# Shaping a minibinder against a Flavobacterium DUF4369 protein

Our target is a DUF4369 domain-containing protein from Flavobacterium. The site is a spread of beta strands and adjoining loops, where aromatic and aliphatic side chains sit among polar and acidic ones.

Here is the target sequence: MKRLLLIAFLMVQASLYAQKDCEFSSNFKDSIGTYKETKQKIIYEKVFAGSSSNIFFSLINADGTPVLNFQNIQKSKDFIKATCFDSTSKIYLQLENGKIMTMIISEEGNCGSTVLDQTTGASVRITSANFLFMKNSIEELKKSPISFVRIKYASEMVDYIMKREIVSELSNETSYPQNFFIDHLKCIEE

We start from this helical minibinder of 85 residues: MLTEEERAEARFFLRAMLNRAVRAYYLALSEEEAERLFGSGEEAEERFEELLEAAVEYVDENPEETDFSALVARRLNEERRKVFQ

The predicted pose of the binder on its target:
Amino acid sequence: MKRLLLIAFLMVQASLYAQKDCEFSSNFKDSIGTYKETKQKIIYEKVFAGSSSNIFFSLINADGTPVLNFQNIQKSKDFIKATCFDSTSKIYLQLENGKIMTMIISEEGNCGSTVLDQTTGASVRITSANFLFMKNSIEELKKSPISFVRIKYASEMVDYIMKREIVSELSNETSYPQNFFIDHLKCIEE
Amino acid sequence: MLTEEERAEARFFLRAMLNRAVRAYYLALSEEEAERLFGSGEEAEERFEELLEAAVEYVDENPEETDFSALVARRLNEERRKVFQ
Repeated sequence: MKRLLLIAFLMVQASLYAQKDCEFSSNFKDSIGTYKETKQKIIYEKVFAGSSSNIFFSLINADGTPVLNFQNIQKSKDFIKATCFDSTSKIYLQLENGKIMTMIISEEGNCGSTVLDQTTGASVRITSANFLFMKNSIEELKKSPISFVRIKYASEMVDYIMKREIVSELSNETSYPQNFFIDHLKCIEE
Repeated sequence: MLTEEERAEARFFLRAMLNRAVRAYYLALSEEEAERLFGSGEEAEERFEELLEAAVEYVDENPEETDFSALVARRLNEERRKVFQ
């Protein structure tokens, strides 16, 4: 009957999409090499009193080198305190299995950029930096969810507890911060 | 001055970093403000390539510049000032 054939077709289509390919925001190749960057995922979101702060992670394969990109987007009609990285900056990832993986910044650092949205009157600050994986950390990050992220900024150290799931109040996108590395490290292996 | 290969390498990394930065502004700003800064449709593609080439030219003229993330941030701030006077 047509209903049974339609259900079977839909289940086959869902199975194909459930065996999903990796999503990339950048994926290009030239004579220099291959650059791949996964679609950003929200790791942390705070929305309070008309202000917001989002932390995004994405994974990069830059000609064979695996890299983590950190990006913080802050919006507020009030003043936004600059949050900077410097050459000593690090990310500490606590795994649920008790191990701690340390990532080191791959650049000298920066304080990001700020722009005023003249349509809404809100300021937007964007801070981004790349971090390198230490030896053997990728193998461990594939085996366990992360429970905790500690970021050493230039002038402070901030702790972020990883939720199992975030549904963004701003974009309605869903992310799974605890499983970020388990879900996405495979995307930059080639 | 950069060799042709060094220039291609700079373009390779600057493209990725500029794309991420511009995407962040499209995500964070109102649609009207983002379009004012970076254009829409074919205009946005042309504006992006102009920003990219300007960044590559800067690195070509300043080969000691190795922090492309900071460079991209500075160039986007400069574009903001041009739009807002």

Every structure and outcome here is computed, and none is confirmed by experiment. We compare each candidate with the working design, the best one so far, and its substitutions carry forward only if it ranks higher. Substitutions are always in the binder.

## Helix 1 against the strands

We begin with A24G. Our calculations indicate that it disfavors complex formation. Binder A24, in helix 1, rests its methyl group on target I126, whereas glycine only grazes target Q71, I73 and I126. Binder S30 also loses its hydrogen bonds to target D117. Glycine probably leaves a small gap and loosens the helix.

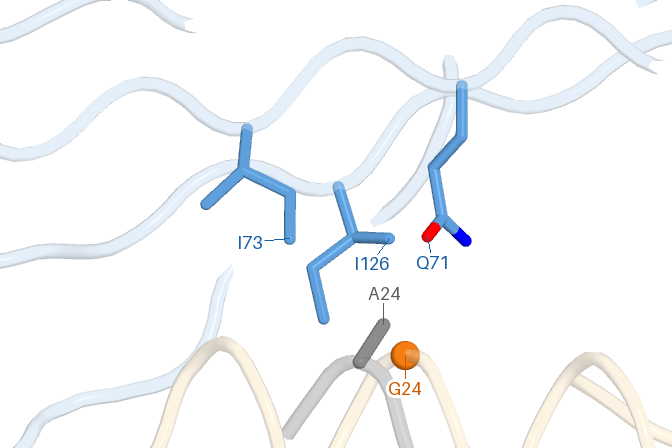
A24G beside target Q71, I73 and I126, with the old side chain in gray, the new in orange and target residues in blue. Only one of the repeated predictions is pictured each time, with dashes for its possible hydrogen bonds; only those that persist from model to model count as bonds in the text.

Next is A16I, two turns earlier. For binding, it is predicted to be neutral. Isoleucine lies against target F28 and Y35, just as alanine does. Elsewhere, binder R80 gains a hydrogen bond to the backbone of target L116, while binder F12 and L29 give up some packing. There seems to be room for the bulk but no net reward, so alanine stays.

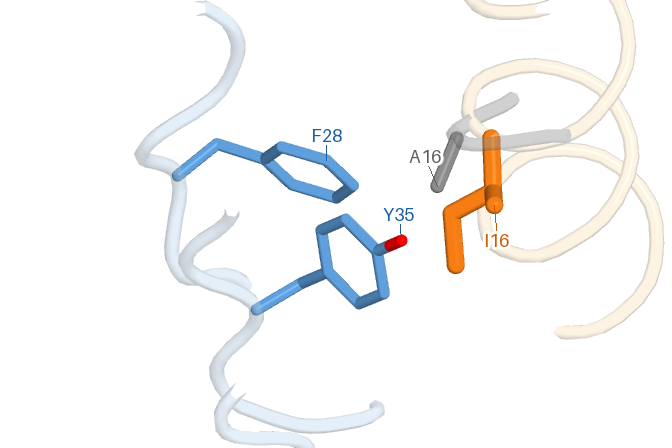
A16I with target F28 and Y35.

If E5W/L29K/A73S is introduced, we expect binding to weaken sharply. Binder E5 and A73 are only at the fringe of the interface, but L29, in the loop after helix 1, nestles against target V115, D117 and V124. The candidate cannot be placed reliably on the target. A charge beside two valines is a plausible cause, though we cannot separate the three changes.

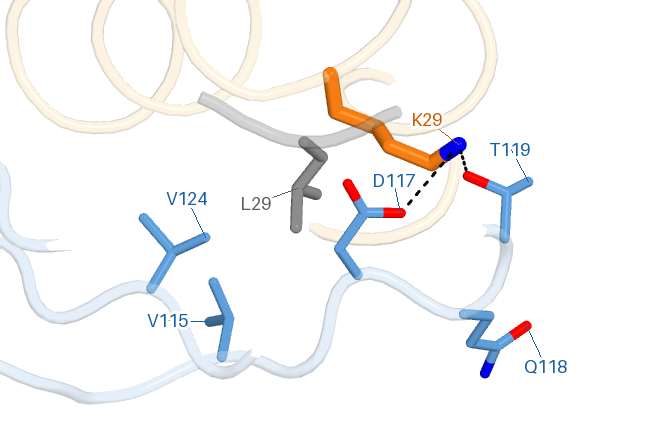
L29K among target V115, D117, Q118, T119 and V124.

Now take A24H. Our calculations indicate that it strongly disfavors complex formation. Where alanine fits against target I126, the imidazole ring presumably finds too little space, and no dependable binding arrangement emerges. Together with glycine, this suggests a spot sized for a methyl group.

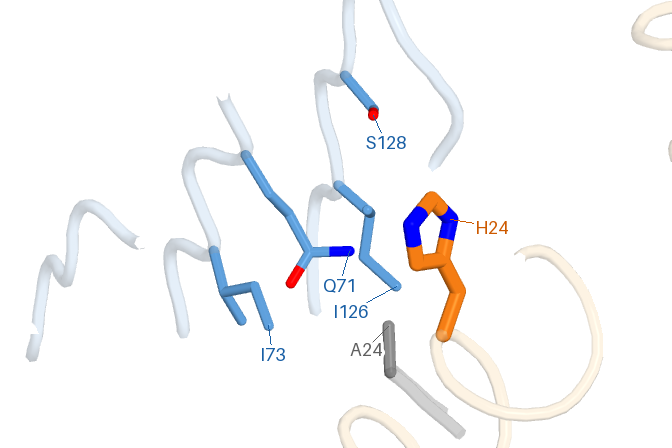
A24H with target Q71, I73, I126 and S128.

For binding, A24P/A28D/A73E is predicted to be highly detrimental. In the working design, binder A24 meets target I126, and binder A28 meets target I73 and V124 while its backbone hydrogen bonds to target K75. The new complex is too uncertain to read. Proline may distort helix 1 and aspartate may bring charge into a nonpolar patch, and the glutamate in helix 4 could contribute too.

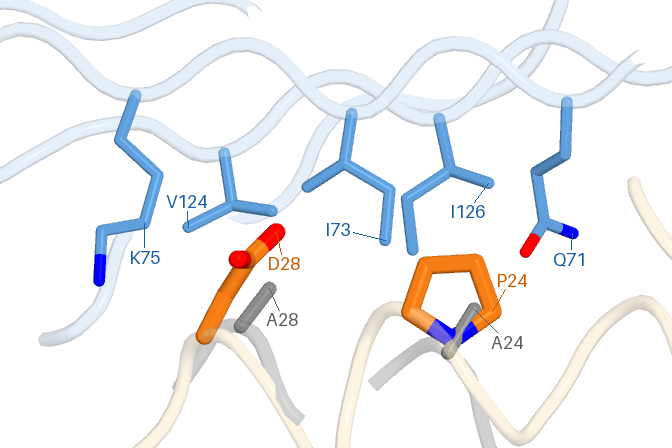
A28D and A24P laid onto the earlier design's pose, with target Q71, I73, K75, V124 and I126.

## The polar middle of helix 1

If R23N is introduced, binding is expected to improve. Binder R23 leans on target S25, while the shorter asparagine only brushes target S25 and Q40. Binder R80 gains a hydrogen bond to the backbone of target L116, but that also appears with the neutral A16I, so the contacts do not really explain the gain. R23N joins the working design.

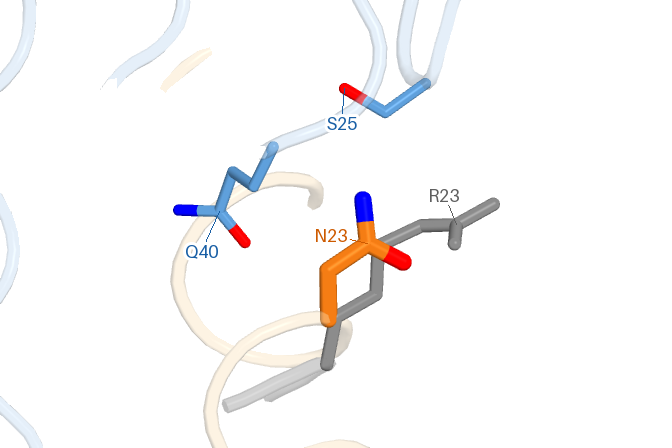
R23N near target S25 and Q40.

What about the same exchange one turn earlier, R20N? Our calculations indicate that it disfavors complex formation. Binder R20 makes a salt bridge with target E37, hydrogen bonds to target Y35 and lies along target N69. Asparagine has neither the charge nor the reach. It makes only glancing contacts, and the binder sits differently on the target.

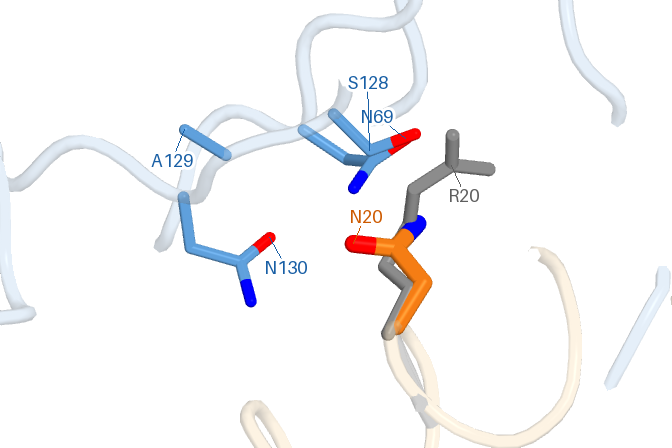
R20N with target N69, S128, A129 and N130, the old binder laid onto the new pose.

## The aromatic patch and the far end of helix 1

For binding, F12L/A16Q/R20T is predicted to be severely detrimental. Binder F12 spreads across target F28, D30 and the stretch from I32 to Y35, with binder A16 and R20 continuing that face of the helix. No trustworthy complex is found. Losing the ring, adding a polar group beside aromatics and removing the salt bridge could each play a part.

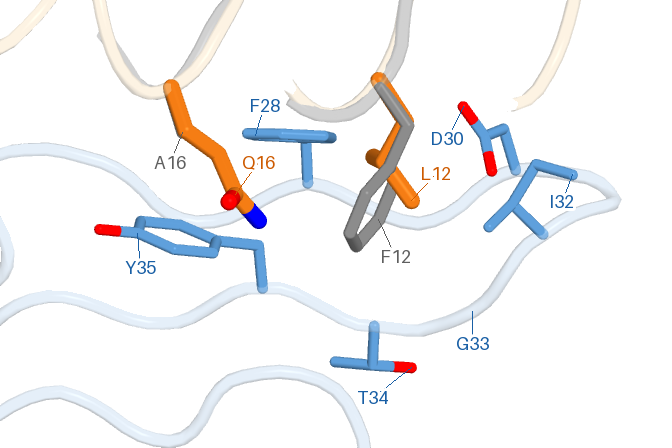
F12L and A16Q laid onto the earlier design's pose, with target F28, D30 and I32 through Y35.

If we introduce E5Y/Y25F/L27Y, predicted binding weakens. Locally, things look reasonable: binder Y5 settles against target I32, binder F25 keeps target V115 and I126, and binder Y27 keeps target F56 and I73, though not Q40. But binder A28 loses target I73 and I126, and binder S30 loses a hydrogen bond to target D117. Perhaps the larger ring at 27 displaces its neighbors, but no candidate tests it alone.

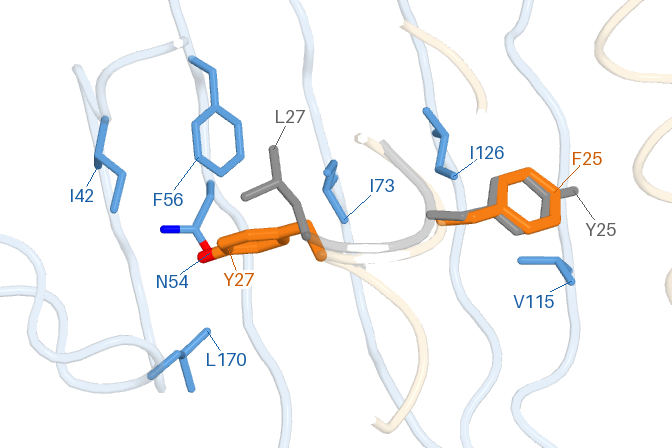
L27Y and Y25F with target residues including F56, I73, V115 and I126.

We turn to R15M. Our calculations indicate that it strongly disfavors complex formation. Binder R15 lies against target F28, and with methionine the binder has no well-defined placement. Arginine's flat, charged end can interact favorably with an aromatic ring, and it may also suit this rather acidic site. Methionine offers no such charge, although one contact hardly explains so large an effect.

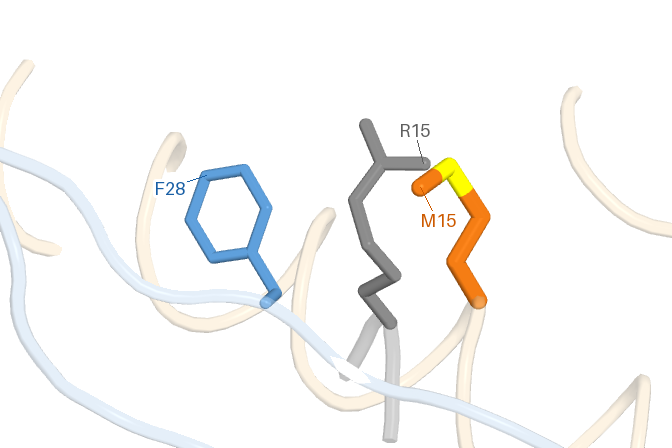
R15M beside target F28.

For binding, L29D is predicted to be very detrimental. In the working design, binder L29 rests against target D117. The candidate yields no credible complex, but we can infer that an aspartate here would face a like charge while removing nonpolar surface from the loop.

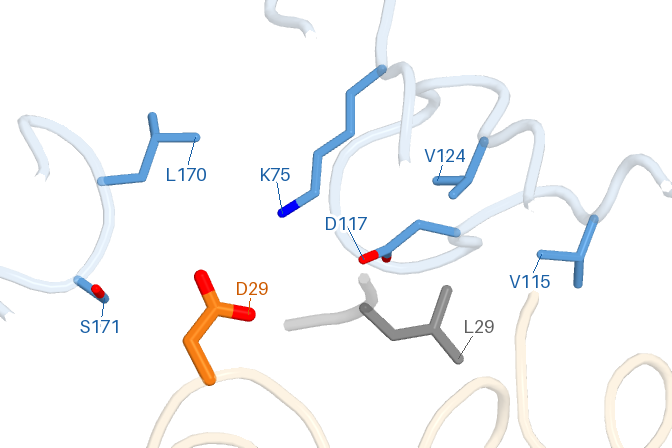
L29D laid onto the earlier design's pose, with target residues including K75, V115, D117 and V124.

If N19P is introduced, binding is expected to weaken. Binder N19 hydrogen bonds to target S26 and the backbone of target S25. Proline makes no lasting contact and probably strains the helix. The binder shifts, bringing its F13 and M17 onto target Y35, but binder R20 loses its hydrogen bond to that tyrosine, and binder L27 and A28 leave target I73.

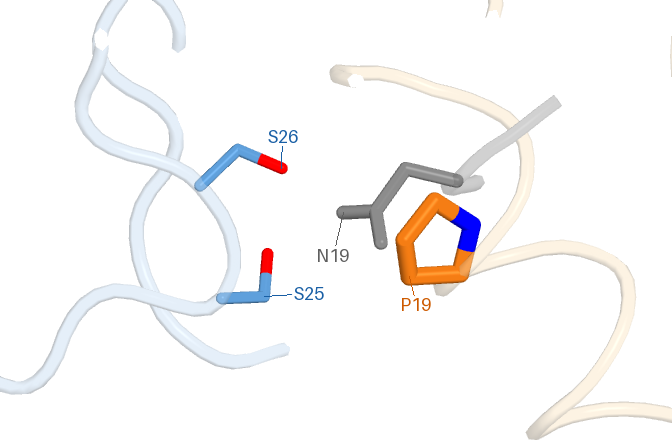
N19P with target S25 and S26.

## Helix 1 together with the loop and helix 2

Our calculations indicate that F12S/L27Y/S30R heavily disfavors complex formation. Beforehand, binder F12 covers the aromatic patch, binder L27 meets target Q40, F56 and I73, and binder S30 holds target D117 through both backbone and side chain. Afterward, the binder's position is unresolved. Arginine might seem a natural partner for aspartate, but any such benefit fails to rescue this combination, which also removes a broad ring and a short-range hydrogen bond donor.

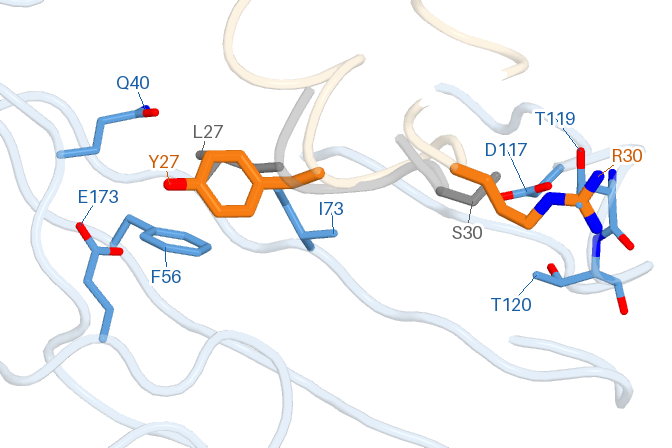
L27Y and S30R laid onto the earlier design's pose, with target residues including Q40, F56, I73 and D117.

For binding, E9D/R20V/E33V is computed to be strongly detrimental. Binder D9 keeps only a trace of glutamate's contact with target I32. Binder V20 cannot make arginine's salt bridge or hydrogen bond. In helix 2, binder V33 loses glutamate's hydrogen bonds to target T119 and the backbone of target Q118. The binder shifts as well, plausibly because all three shorter side chains fall short of their partners.

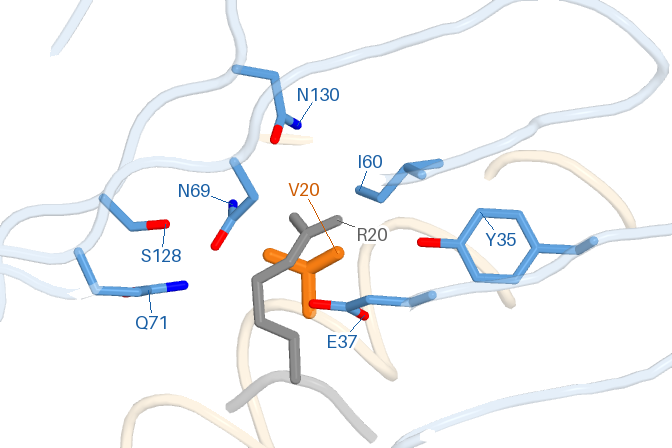
R20V with target residues including Y35, E37, I60 and N69.

If A8V/R15M/E33Y is introduced, we expect binding to weaken greatly. Binder Y33 still lies against target D117 and Q118, without glutamate's hydrogen bonds. The binder slides: its positions 8 and 15 let go of target I32 and F28 respectively, and its F12 loses target I32, T34 and Y35. R15M is damaging on its own, so it may be enough to account for this.

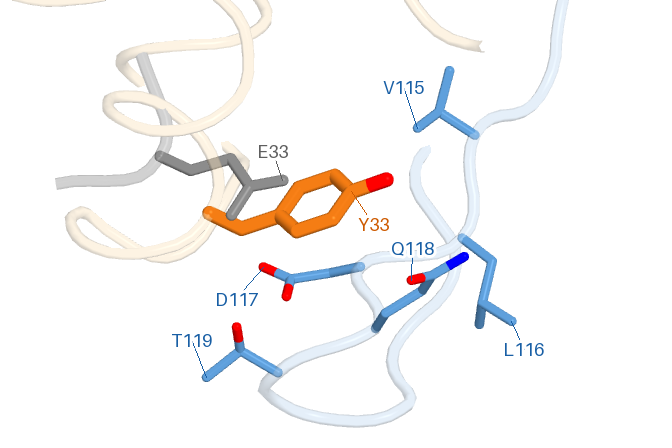
E33Y alongside target V115 through T119.

## Helix 4 and neighboring positions

Now consider M17E/A55L/R80I. Our calculations indicate that it favors complex formation. Binder M17, in helix 1, has no consistent partner on the target, whereas glutamate hydrogen bonds to target N130. Position 55, in helix 3, stays out of the interface, and I80, in helix 4, gives up arginine's contacts with target V115 and L116.

Meanwhile, binder Y25 gains a hydrogen bond to target S113, and binder Y25 and L29 both meet target V124, although binder L27 and A28 lose some packing. The gain could come from the new hydrogen bonds or from a resettling of the helices, so we cannot credit one substitution. All three enter the working design.

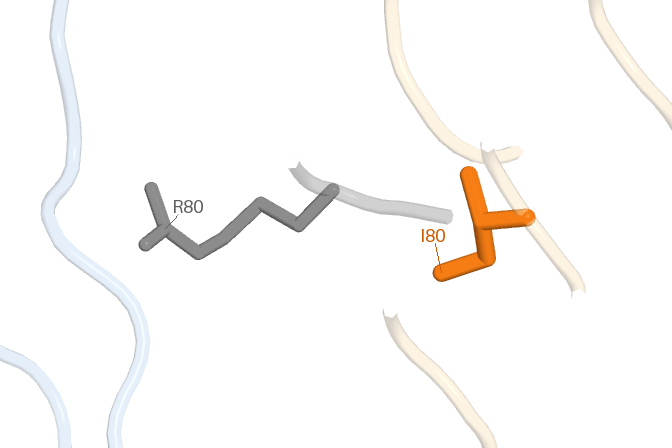
R80I, the old binder laid onto the new pose, with no target residue near enough to draw.

For binding, A28S/A70G/A73K is predicted to be highly detrimental. Binder A28 touches target V124 and hydrogen bonds through its backbone to target K75, while serine merely skims target K135. In helix 4, binder A70 is at the edge of target G109 and N110, and binder A73 sits on target G112. Neither replacement holds a contact. Binder Y25 also loses target S113 and V124, and binder L27 loses target F56. These alanines may together let the helices lie close to the target.

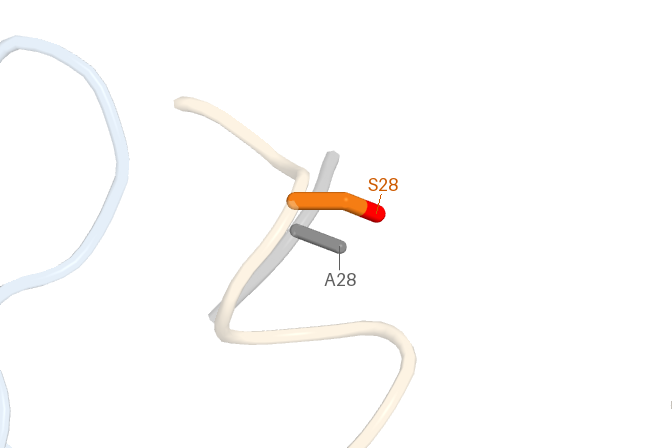
A28S, the old binder laid onto the new pose, with no target residue within drawing range.

## What this target wants from a binder

The best design overall carries M17E/R23N/A55L/R80I. It ranks far above the start in predicted binding, and its interface is modelled with confidence.

Here is its sequence: MLTEEERAEARFFLRAELNRAVNAYYLALSEEEAERLFGSGEEAEERFEELLEALVEYVDENPEETDFSALVARRLNEEIRKVFQ

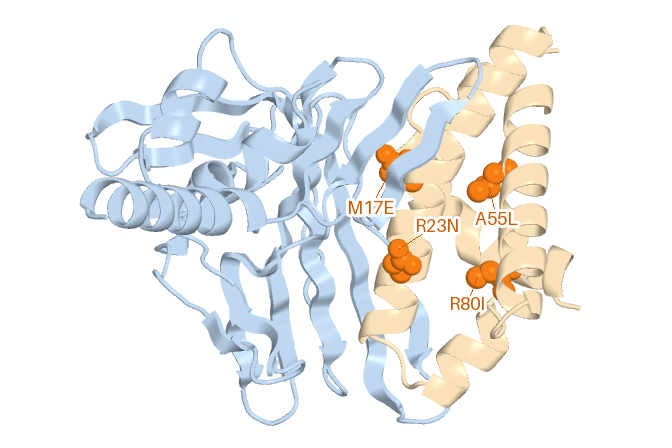
The whole final complex, with the target pale blue, the binder pale orange and the side chains that differ from the start as orange spheres.

The predictions favor an interface carried by helix 1 and the loop after it. Over the target's F28 and Y35, they favor a broad aromatic ring at binder position 12 and arginine at 15, while 16 accepts alanine or isoleucine. Mid-helix, they favor matched polar groups: binder N19 for target S25 and S26, and binder R20 for target Y35 and E37. Asparagine is preferred to arginine at binder position 23. Binder E17, which reaches target N130, is supported only in company with L55 and I80.

Farther along the binder, the favored pattern is alanine at 24 and 28, tyrosine at 25 and leucine at 27 and 29 over the target's nonpolar strand residues, with serine at 30 hydrogen bonding to target D117. Of these, only 24 and 29 are tested singly.

Finally, the predictions argue against glycine or a bulky ring at binder position 24, proline within helix 1, a short side chain at 20, methionine at 15, and a negative charge at 29, next to the target's D117.